Mutating a nanobody against an archaeal plasmid stabilization protein

The target was a plasmid stabilization protein from Archaea: MKTVKVVLSPEAEEAYKELNKKAKNSKAEKAILNSINKKTELIKENIHYGNPIPKKLIPKEYKEKYGITNLFRVKLSHYWRMLYSLVDGETKIEILAFVLDIVDHPDYNKKFGYKKK

The starting nanobody, numbered sequentially along its chain, was: EVQLVESGGGVVQPGGSLRLSCAASGFTLSTFINLWYRQAAGIERELIASIDDDGDTFYVDSVKGRFTISRDNSENTMYLQMNSLRAEDTGLYYCASSDIPPGIGSRKKDYWGQGTLVTVSS

Folding the sequences together gives this model.
């Protein structure tokens, strides 16, 4: 009987707010926003919805800033990605799906160190 | 009036197959997230599979490769094909549907079926 709450980091919240503003006049940003809303509901129904990222591949930036030990990737519309970590909440029956970042494809590649000549 | 009605449960031997159906009325399945849960005696109900409005599927590890969720939009019905059944698959199986809220933390509609019993025994 665990309760799952979705919490956004300041960075993820900023991205979400910008998508909400742009969605008024953009089908692409509206599709991205709708996929975020859908995928967060799926995470609440199963906290392992996202694809797990091996611990050795978790960007150092995330470990240092948030102290996380696990990371999951969710594909969004238009090649965007949502990144979340599972942490214990304030009570024994609460789990937080902490959304660290919501990024487009170039920013995702940069954070994970993918480069091509 | 909104309804989800499961059918197809029954008794089957280990290794056998069953196909569960969930017929929806009063709303359109293909615009919702559609889910199957199961509940064994004395255990909390668990999500086992889902199919969203885009047709993307998700399975928990214990059923991956053995169970297949699908949806027939023309019949407004979703299915769970269960193959290679094991004794631990015994339980009540529920279908459910959840709308997609307009924002994170917004209230959403959840609809539930009454459940259909699956028993896997020799």
């Amino acid at each position: 009987m665990k309760t799952v709450k979705v919490v956004l980091s300041p960075e993820a919240e900023e991205a979400y707010k910008e998508l909400n503003k742009k969605a008024k006049n953009s089908k692409a940003e509206k599709a991205i926003l709708n996929s975020i809303n859908k995928k967060t509901e799926l995470i609440k129904e199963n906290i392992h919805y996202g694809n797990p990222i091996p611990k050795k591949l978790i960007p150092k930036e995330y470990k240092e800033k948030y102290g996380i030990t696990n990371l999951f990737r969710v594909k969004l519309s238009h090649y965007w990605r949502m990144l979340y970590s599972l942490v214990d909440g304030e009570t024994k029956i609460e789990i937080l799906a902490f959304v660290l970042d919501i990024v487009d494809h170039p920013d995702y590649n940069k954070k994970f160190g993918y480069k091509k000549k | 009036e909104v309804q989800l009605v499961e059918s197809g449960g029954g008794v089957v031997q280990p290794g056998g197959s069953l196909r569960l159906s969930c017929a929806a009325s009063g709303f359109t399945l293909s615009t919702f997230i559609n889910l199957w849960y199961r509940q064994a005696a004395g255990i909390e109900r668990e999500l086992i599979a889902s199919i969203d409005d885009d047709g993307d599927t998700f399975y928990v590890d214990s059923v991956k490769g053995r169970f297949t969720i699908s949806r027939d939009n023309s019949e407004n019905t979703m299915y769970l094909q269960m193959n290679s059944l094991r004794a631990e698959d015994t339980g009540l199986y529920y279908c459910a549907s959840s709308d997609i809220p307009p924002g994170i933390g917004s209230r959403k509609k959840d609809y539930w079926g009454q459940g259909t019993l699956v028993t896997v025994s020799s």

All structures and binding outcomes here were computed, and none was measured.

1. The first mutant carried K108R in the binder's CDR3, where Lys108 lay against target Glu41 and formed a salt bridge with it. With K108R, the binder ended up binding better in the prediction. Arg108 kept those contacts and added a salt bridge to target Glu45. Its broad guanidinium group probably suited these glutamates, one helical turn apart. This mutant became the baseline, the design on which further mutations were made.

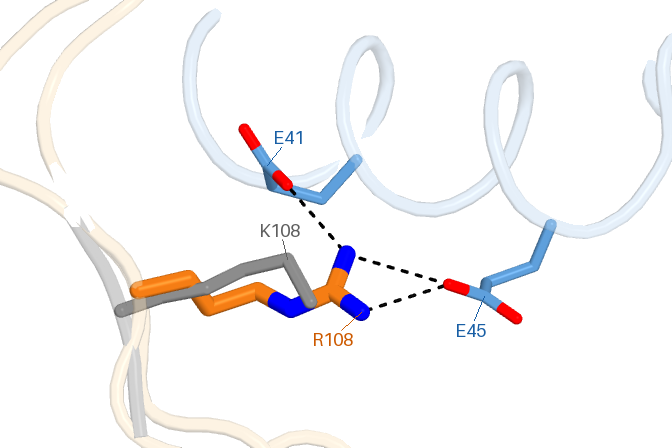
K108R beside target Glu41 and Glu45, with the old side chain gray, the new one orange and target residues blue. Each close-up shows one of several predicted models, with close polar atoms joined by dashes; the description keeps to bonds found in a majority of the models.

2. D52G/D99S removed two binder carboxylates. Asp52 in CDR2 had rested on target Lys38 and formed salt bridges with Lys38 and Lys39, while Asp99 in CDR3 had no lasting target contact. With this pair, affinity was expected to increase. Gly52 only grazed Lys38, and Ser99 found no steady partner. Binder Asp53 gained a hydrogen bond to target Asn34, Asp56 a salt bridge to target Lys38, and Ile100 packing against target Asn34, although binder Leu47 and Phe58 left target Glu45 and Asn46, respectively. The loops may have settled more favorably, but neither mutation could be credited alone. Both joined K108R in the baseline.

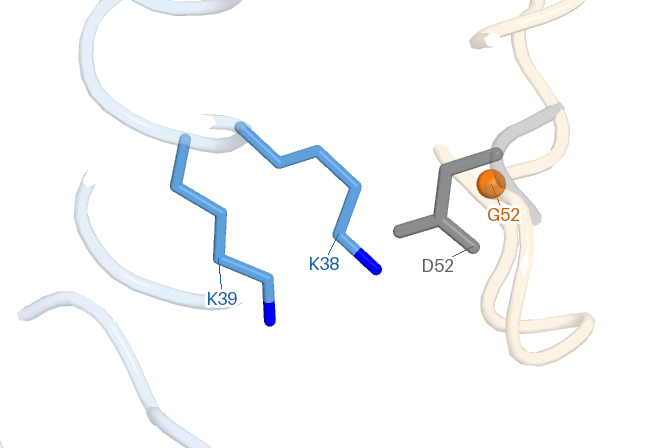
D52G beside target Lys38 and Lys39.

3. S98R put arginine at a CDR3 position whose serine made no regular contact with the target. The predicted outcome was a large loss of affinity. Arg98 packed and formed salt bridges with target Glu41 and Glu45, and hydrogen-bonded to the Glu41 backbone. However, binder Arg108 now lay near the like charge of target Lys44, and binder Ile33 and Asp56 lost target Leu42 and Lys38, respectively. Competition between the arginines for the same glutamates may have disturbed the wider interface. Ser98 stayed.

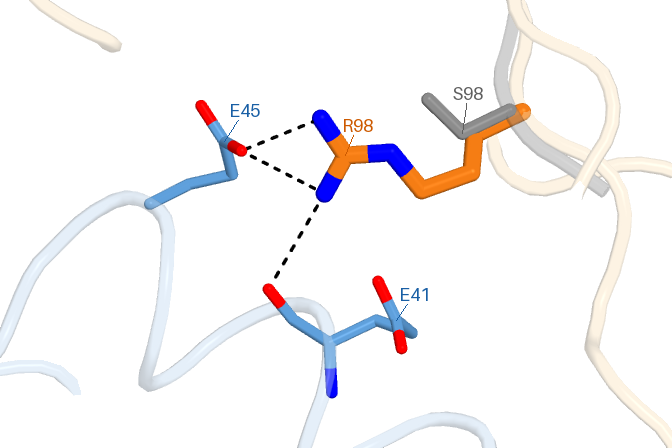
S98R beside target Glu41 and Glu45.

4. D54Q neutralized a CDR2 aspartate that formed a salt bridge with target Lys38. The mutant's modelled affinity was far lower than the baseline's. No reliable bound arrangement emerged, so its contacts could not be read. Glutamine can form hydrogen bonds but has no charge, which suggested that attraction to Lys38 mattered here. Asp54 was kept.

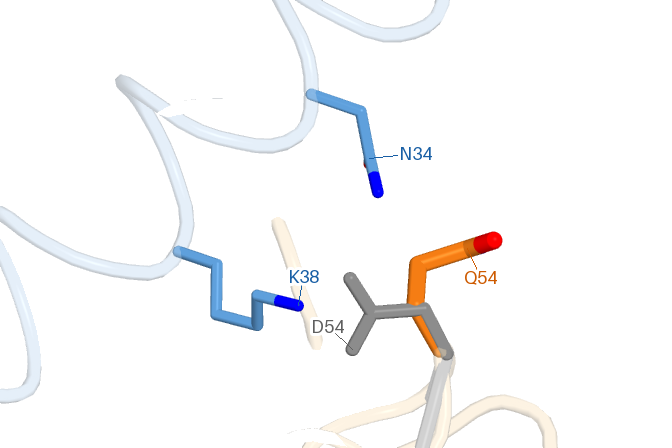
D54Q laid onto the baseline pose, near target Asn34 and Lys38.

5. L35P/D53R changed CDR1 Leu35, which brushed target Leu42, and CDR2 Asp53, which had a hydrogen bond to target Asn34 and a salt bridge to Lys38. The binder ended up with much worse predicted binding and could not be placed with confidence. Arginine may have repelled Lys38, or proline may have distorted the binder's backbone. Neither mutation was retained.

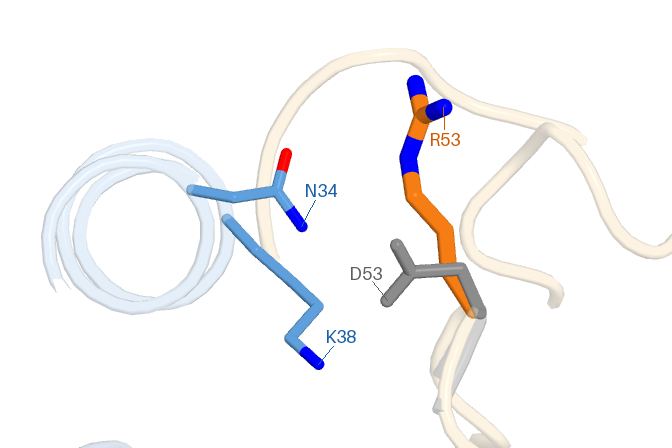
D53R laid onto the baseline pose, near target Asn34 and Lys38.

6. P101N/I104S made two CDR3 positions polar. Pro101 had packed against target Glu41, with a backbone hydrogen bond to Asn37. Ile104 had nestled among target Val6, Leu8, Tyr16 and Thr40, with a backbone hydrogen bond to Tyr16. With these mutations, affinity was expected to decrease sharply. The binding geometry was uncertain. Serine would probably cover that largely nonpolar patch poorly, although losing the proline could also have been responsible. The baseline stood.

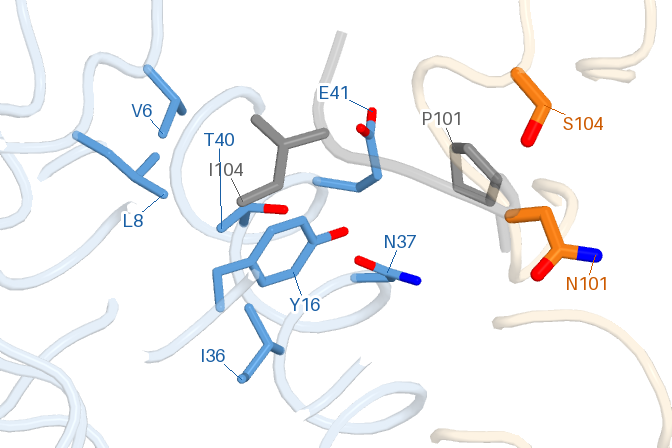
P101N/I104S laid onto the baseline pose, with target Val6, Leu8, Tyr16, Asn37, Thr40 and Glu41.

7. G103P replaced a CDR3 glycine that lightly touched target Tyr16 and Asn37. The prediction was a large loss of affinity, with no dependable model of the complex. Proline restricts backbone angles and lacks an amide hydrogen, so it may have been incompatible with the loop's shape at this point. Gly103 remained.

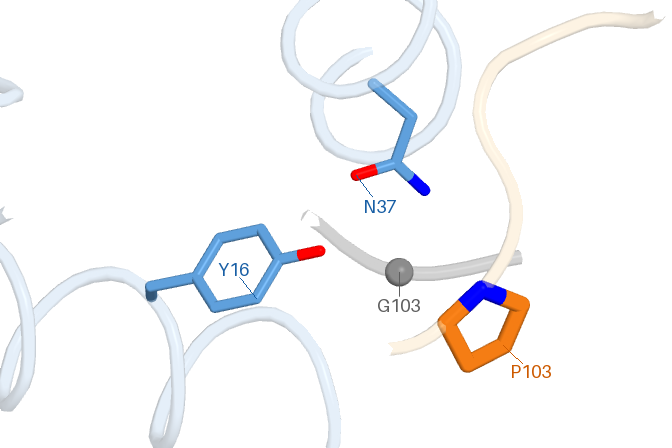
G103P laid onto the baseline pose, near target Tyr16 and Asn37.

8. L35G removed the CDR1 side chain that just reached target Leu42. Computed affinity was far lower than for the baseline, and the mutant's position on the target was unresolved. So slight a contact did not explain the result. Leu35 may instead have supported the nanobody's own structure beneath the binding loops, and it was kept.

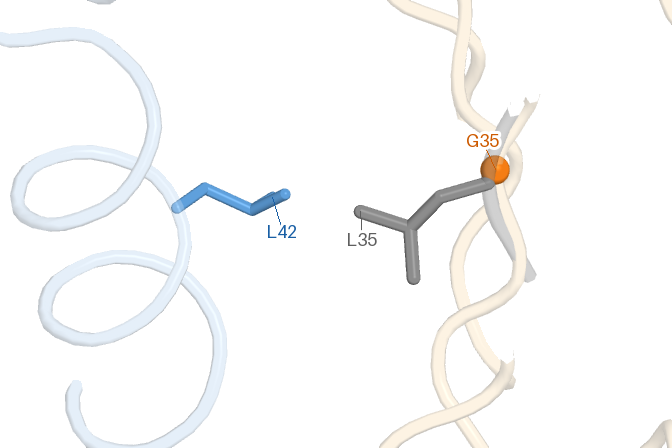
L35G laid onto the baseline pose, near target Leu42.

9. I100L/P101D altered neighbors in CDR3. Ile100 had lain along target Asn34, Asn37 and Lys38, while Pro101 met target Glu41 and made a backbone hydrogen bond to Asn37. In the model, this binder ended up binding much worse, with no convincing placement. Aspartate could have been repelled by Glu41, and leucine's different branching could have spoiled the packing, but the effects were inseparable. Both mutations were dropped.

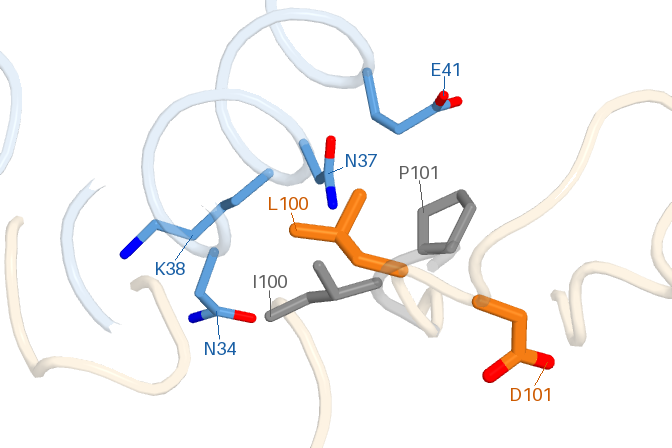
I100L/P101D laid onto the baseline pose, with target Asn34, Asn37, Lys38 and Glu41.

10. R108F put an aromatic ring in place of the CDR3 arginine that paired with target Glu41 and Glu45. With R108F, affinity was predicted to fall steeply. No trustworthy complex was obtained. Phenylalanine offered bulk without charge or hydrogen-bond donors, probably a poor match for this acidic stretch of helix. Arg108 stayed.

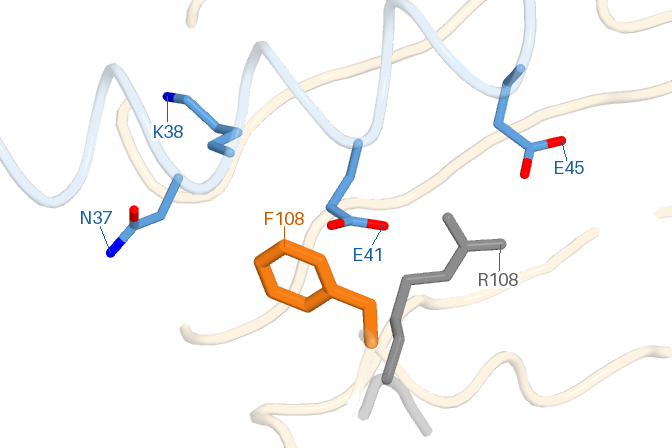
R108F laid onto the baseline pose, with target Asn37, Lys38, Glu41 and Glu45.

11. I104M/R108N changed the CDR3 isoleucine that covered target Val6, Leu8, Tyr16 and Thr40, along with the arginine that bridged to target Glu41 and Glu45. The computed outcome was a large loss of affinity, and the new contacts could not be established. Short, neutral asparagine could not form salt bridges, which was a plausible cause, though flexible methionine may also have fitted less well. The baseline was unchanged.

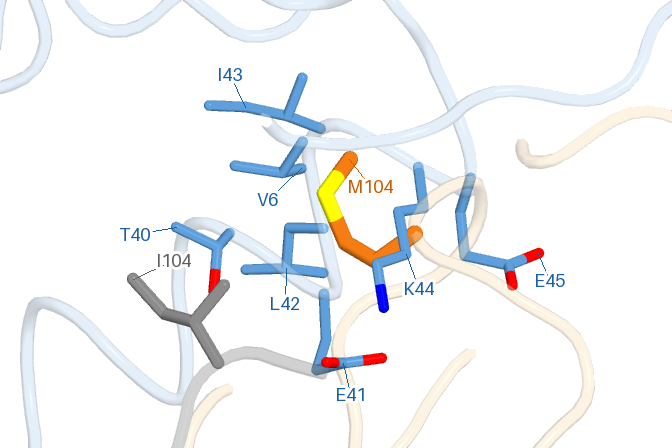
I104M laid onto the baseline pose, with target residues including Val6, Thr40, Glu41 and Glu45.

12. G103T added a small branched side chain where CDR3 Gly103 skimmed target Tyr16 and Asn37. The mutant's predicted affinity was similar to the baseline's. Thr103 touched the same residues just as lightly, and binder Ile104 gained packing against target Ile36. The position therefore did not seem to require glycine, and proline's cost more likely came from its constrained backbone. Without a clear gain, G103T was not carried forward.

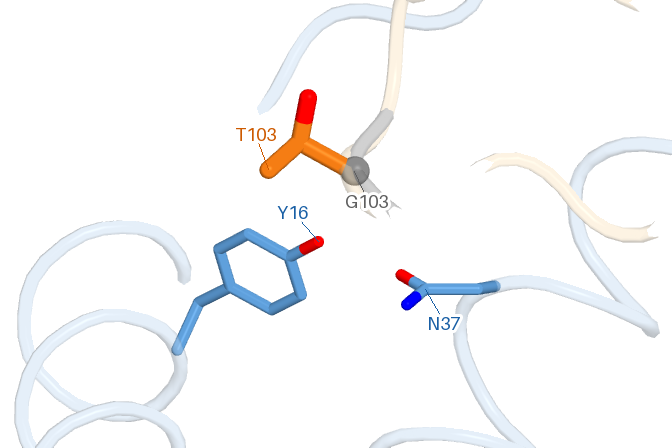
G103T beside target Tyr16 and Asn37.

13. S50Q/F58A enlarged one CDR2 residue and shrank another. Ser50 had made marginal contact with target Leu42, and Phe58 had leaned on target Tyr49. The binder ended up with far weaker modelled binding and no well-defined orientation. Glutamine may have crowded the interface, or alanine may have given up useful aromatic packing. Neither was adopted.

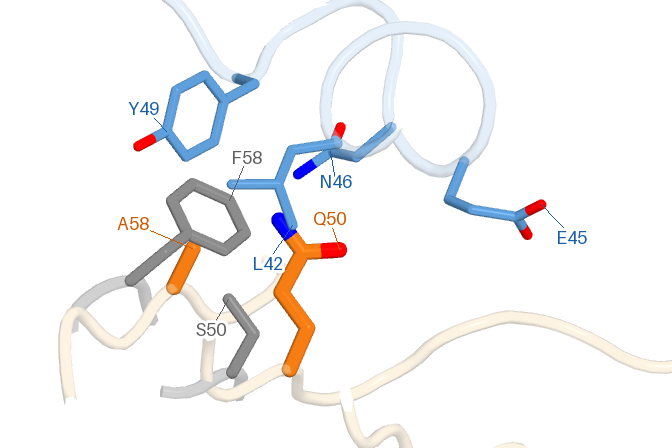
S50Q/F58A with target Leu42, Glu45, Asn46 and Tyr49.

14. S50W/G103K placed large side chains at CDR2 Ser50, which scarcely reached target Leu42, and CDR3 Gly103, which grazed target Tyr16 and Asn37. With both present, affinity was expected to decrease greatly. The complex could not be modelled reliably. Tryptophan may have been too bulky for the space near Leu42, but a contribution from lysine could not be excluded. The baseline was retained.

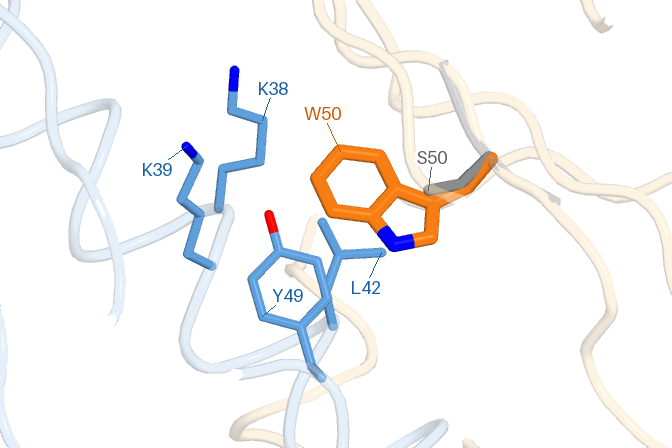
S50W laid onto the baseline pose, with target Lys38, Lys39, Leu42 and Tyr49.

15. F58A, now alone, removed the CDR2 ring that rested on target Tyr49. The predicted result was a large loss of affinity. Ala58 still contacted Tyr49, and binder Leu47 regained packing against target Glu45, but binder Asp56 lost its salt bridge to target Lys38. A methyl group probably buried much less of Tyr49 than a ring did, so the surviving contact was likely worth less. Phe58 was kept.

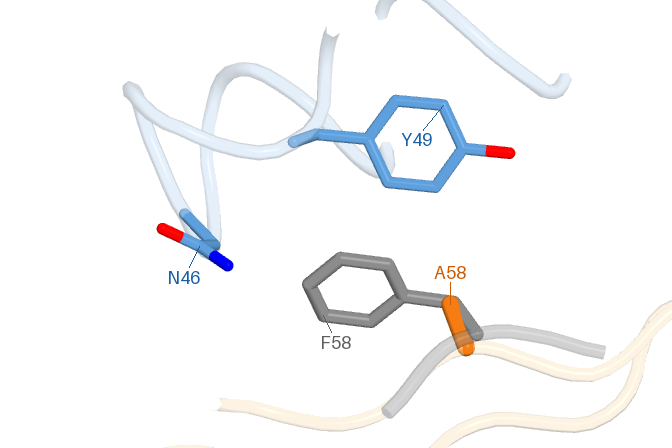
F58A beside target Asn46 and Tyr49.

16. P101N singled out the CDR3 proline that sat against target Glu41 and made a backbone hydrogen bond to Asn37. Relative to the baseline, computed affinity was far lower, and no clear binding mode appeared. This mutation was thus damaging even without I104S. Proline probably held the loop in a shape that asparagine, and perhaps aspartate earlier, could not maintain. Pro101 remained.

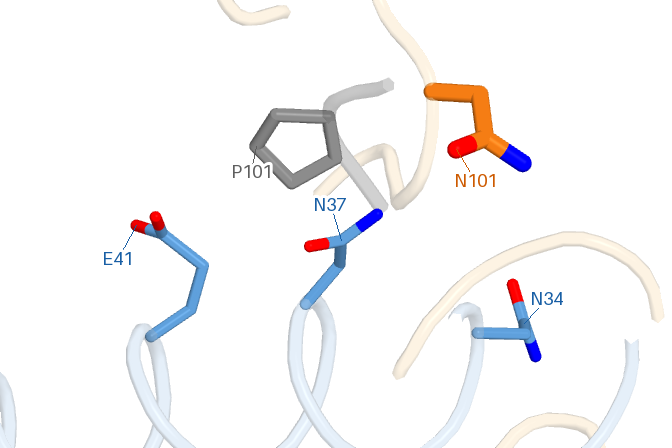
P101N laid onto the baseline pose, with target Asn34, Asn37 and Glu41.

17. F58I exchanged the CDR2 ring against target Tyr49 for a branched aliphatic side chain. The binder ended up binding much worse in the prediction, and its placement was doubtful. Together with F58A, this suggested that hydrophobicity was not enough and that a flat aromatic surface suited Tyr49. The mutation was set aside.

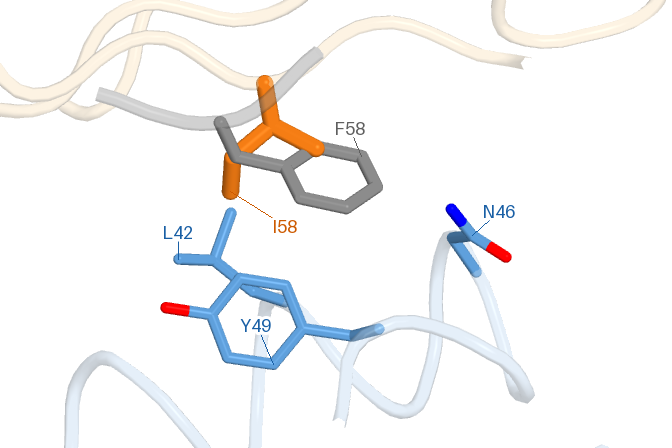
F58I with target Leu42, Asn46 and Tyr49.

18. F58V/P102V put valine at CDR2 Phe58, the partner of target Tyr49, and at CDR3 Pro102, whose backbone hydrogen-bonded to target Asn37. With this pair, affinity was predicted to drop sharply, and no credible pose was found. Losing the ring again could have sufficed, so the effect of replacing Pro102 remained unknown. The baseline stood.

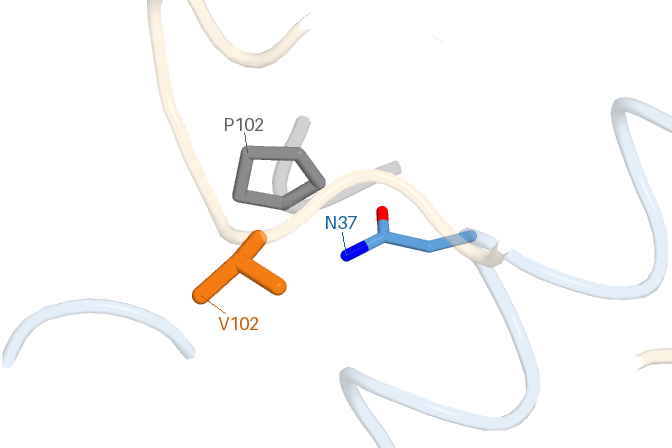
P102V laid onto the baseline pose, near target Asn37.

19. I100V trimmed one carbon from the CDR3 side chain that packed along target Asn34, Asn37 and Lys38. The modelled outcome was a large loss of affinity. With the bound arrangement uncertain, contacts could not explain so large an effect from so small a change. Isoleucine's extra reach may have been needed for a close fit to the helix, and Ile100 was kept.

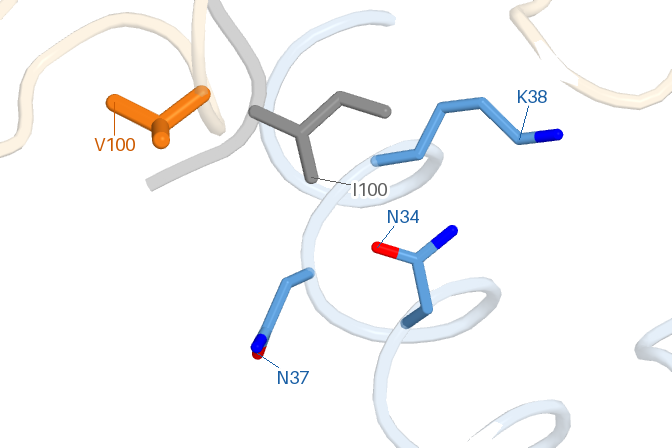
I100V laid onto the baseline pose, with target Asn34, Asn37 and Lys38.

The best design overall was the second mutant, carrying D52G/D99S/K108R. Its predicted binding was far better than that of the starting nanobody, and its interface was modelled with moderate confidence.

Its sequence was: EVQLVESGGGVVQPGGSLRLSCAASGFTLSTFINLWYRQAAGIERELIASIGDDGDTFYVDSVKGRFTISRDNSENTMYLQMNSLRAEDTGLYYCASSSIPPGIGSRRKDYWGQGTLVTVSS

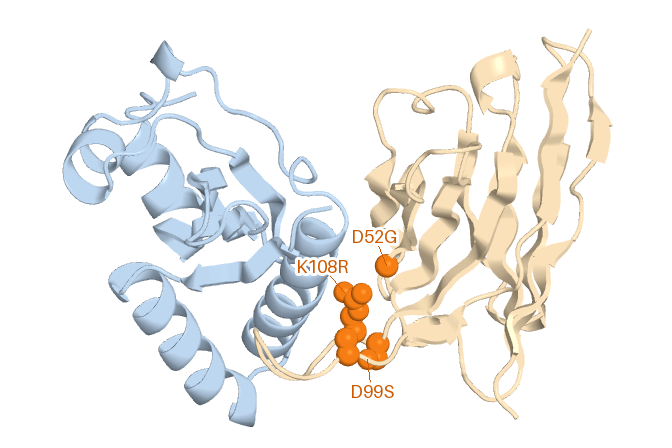
The final complex, with the target pale blue, the binder pale orange and the side chains that differ from the start as orange spheres.

The predictions favored a binder that matched the charges along the target helix from Asn34 to Glu45. Target Lys38 and Lys39 were met by the acidic CDR2 group of Asp53, Asp54 and Asp56, with the most direct evidence for Asp54. Target Glu41 and Glu45 were best served by arginine at binder position 108, while framework Tyr37 hydrogen-bonded to Glu45. More charge was not always better: removing binder Asp52 and Asp99 together helped, and adding arginine at 98 hurt despite its new salt bridges.

For packing, the predictions favored an aromatic residue at binder position 58 against target Tyr49, isoleucine at 100 against the helix, and proline at 101. Binder Ile33 lay against target Lys38 and Leu42, binder Pro102 bonded through its backbone to target Asn37, and binder Ile104 covered the patch around target Val6, Leu8 and Tyr16, although none of these three was mutated alone. Light contact did not make a binder position free to change, since Leu35 was worth keeping and position 103 accepted threonine but not proline. The predictions also argued against neutralizing binder positions 54 or 108, shrinking 58 or 100 and, on the weaker evidence of paired mutations, adding bulk at 50.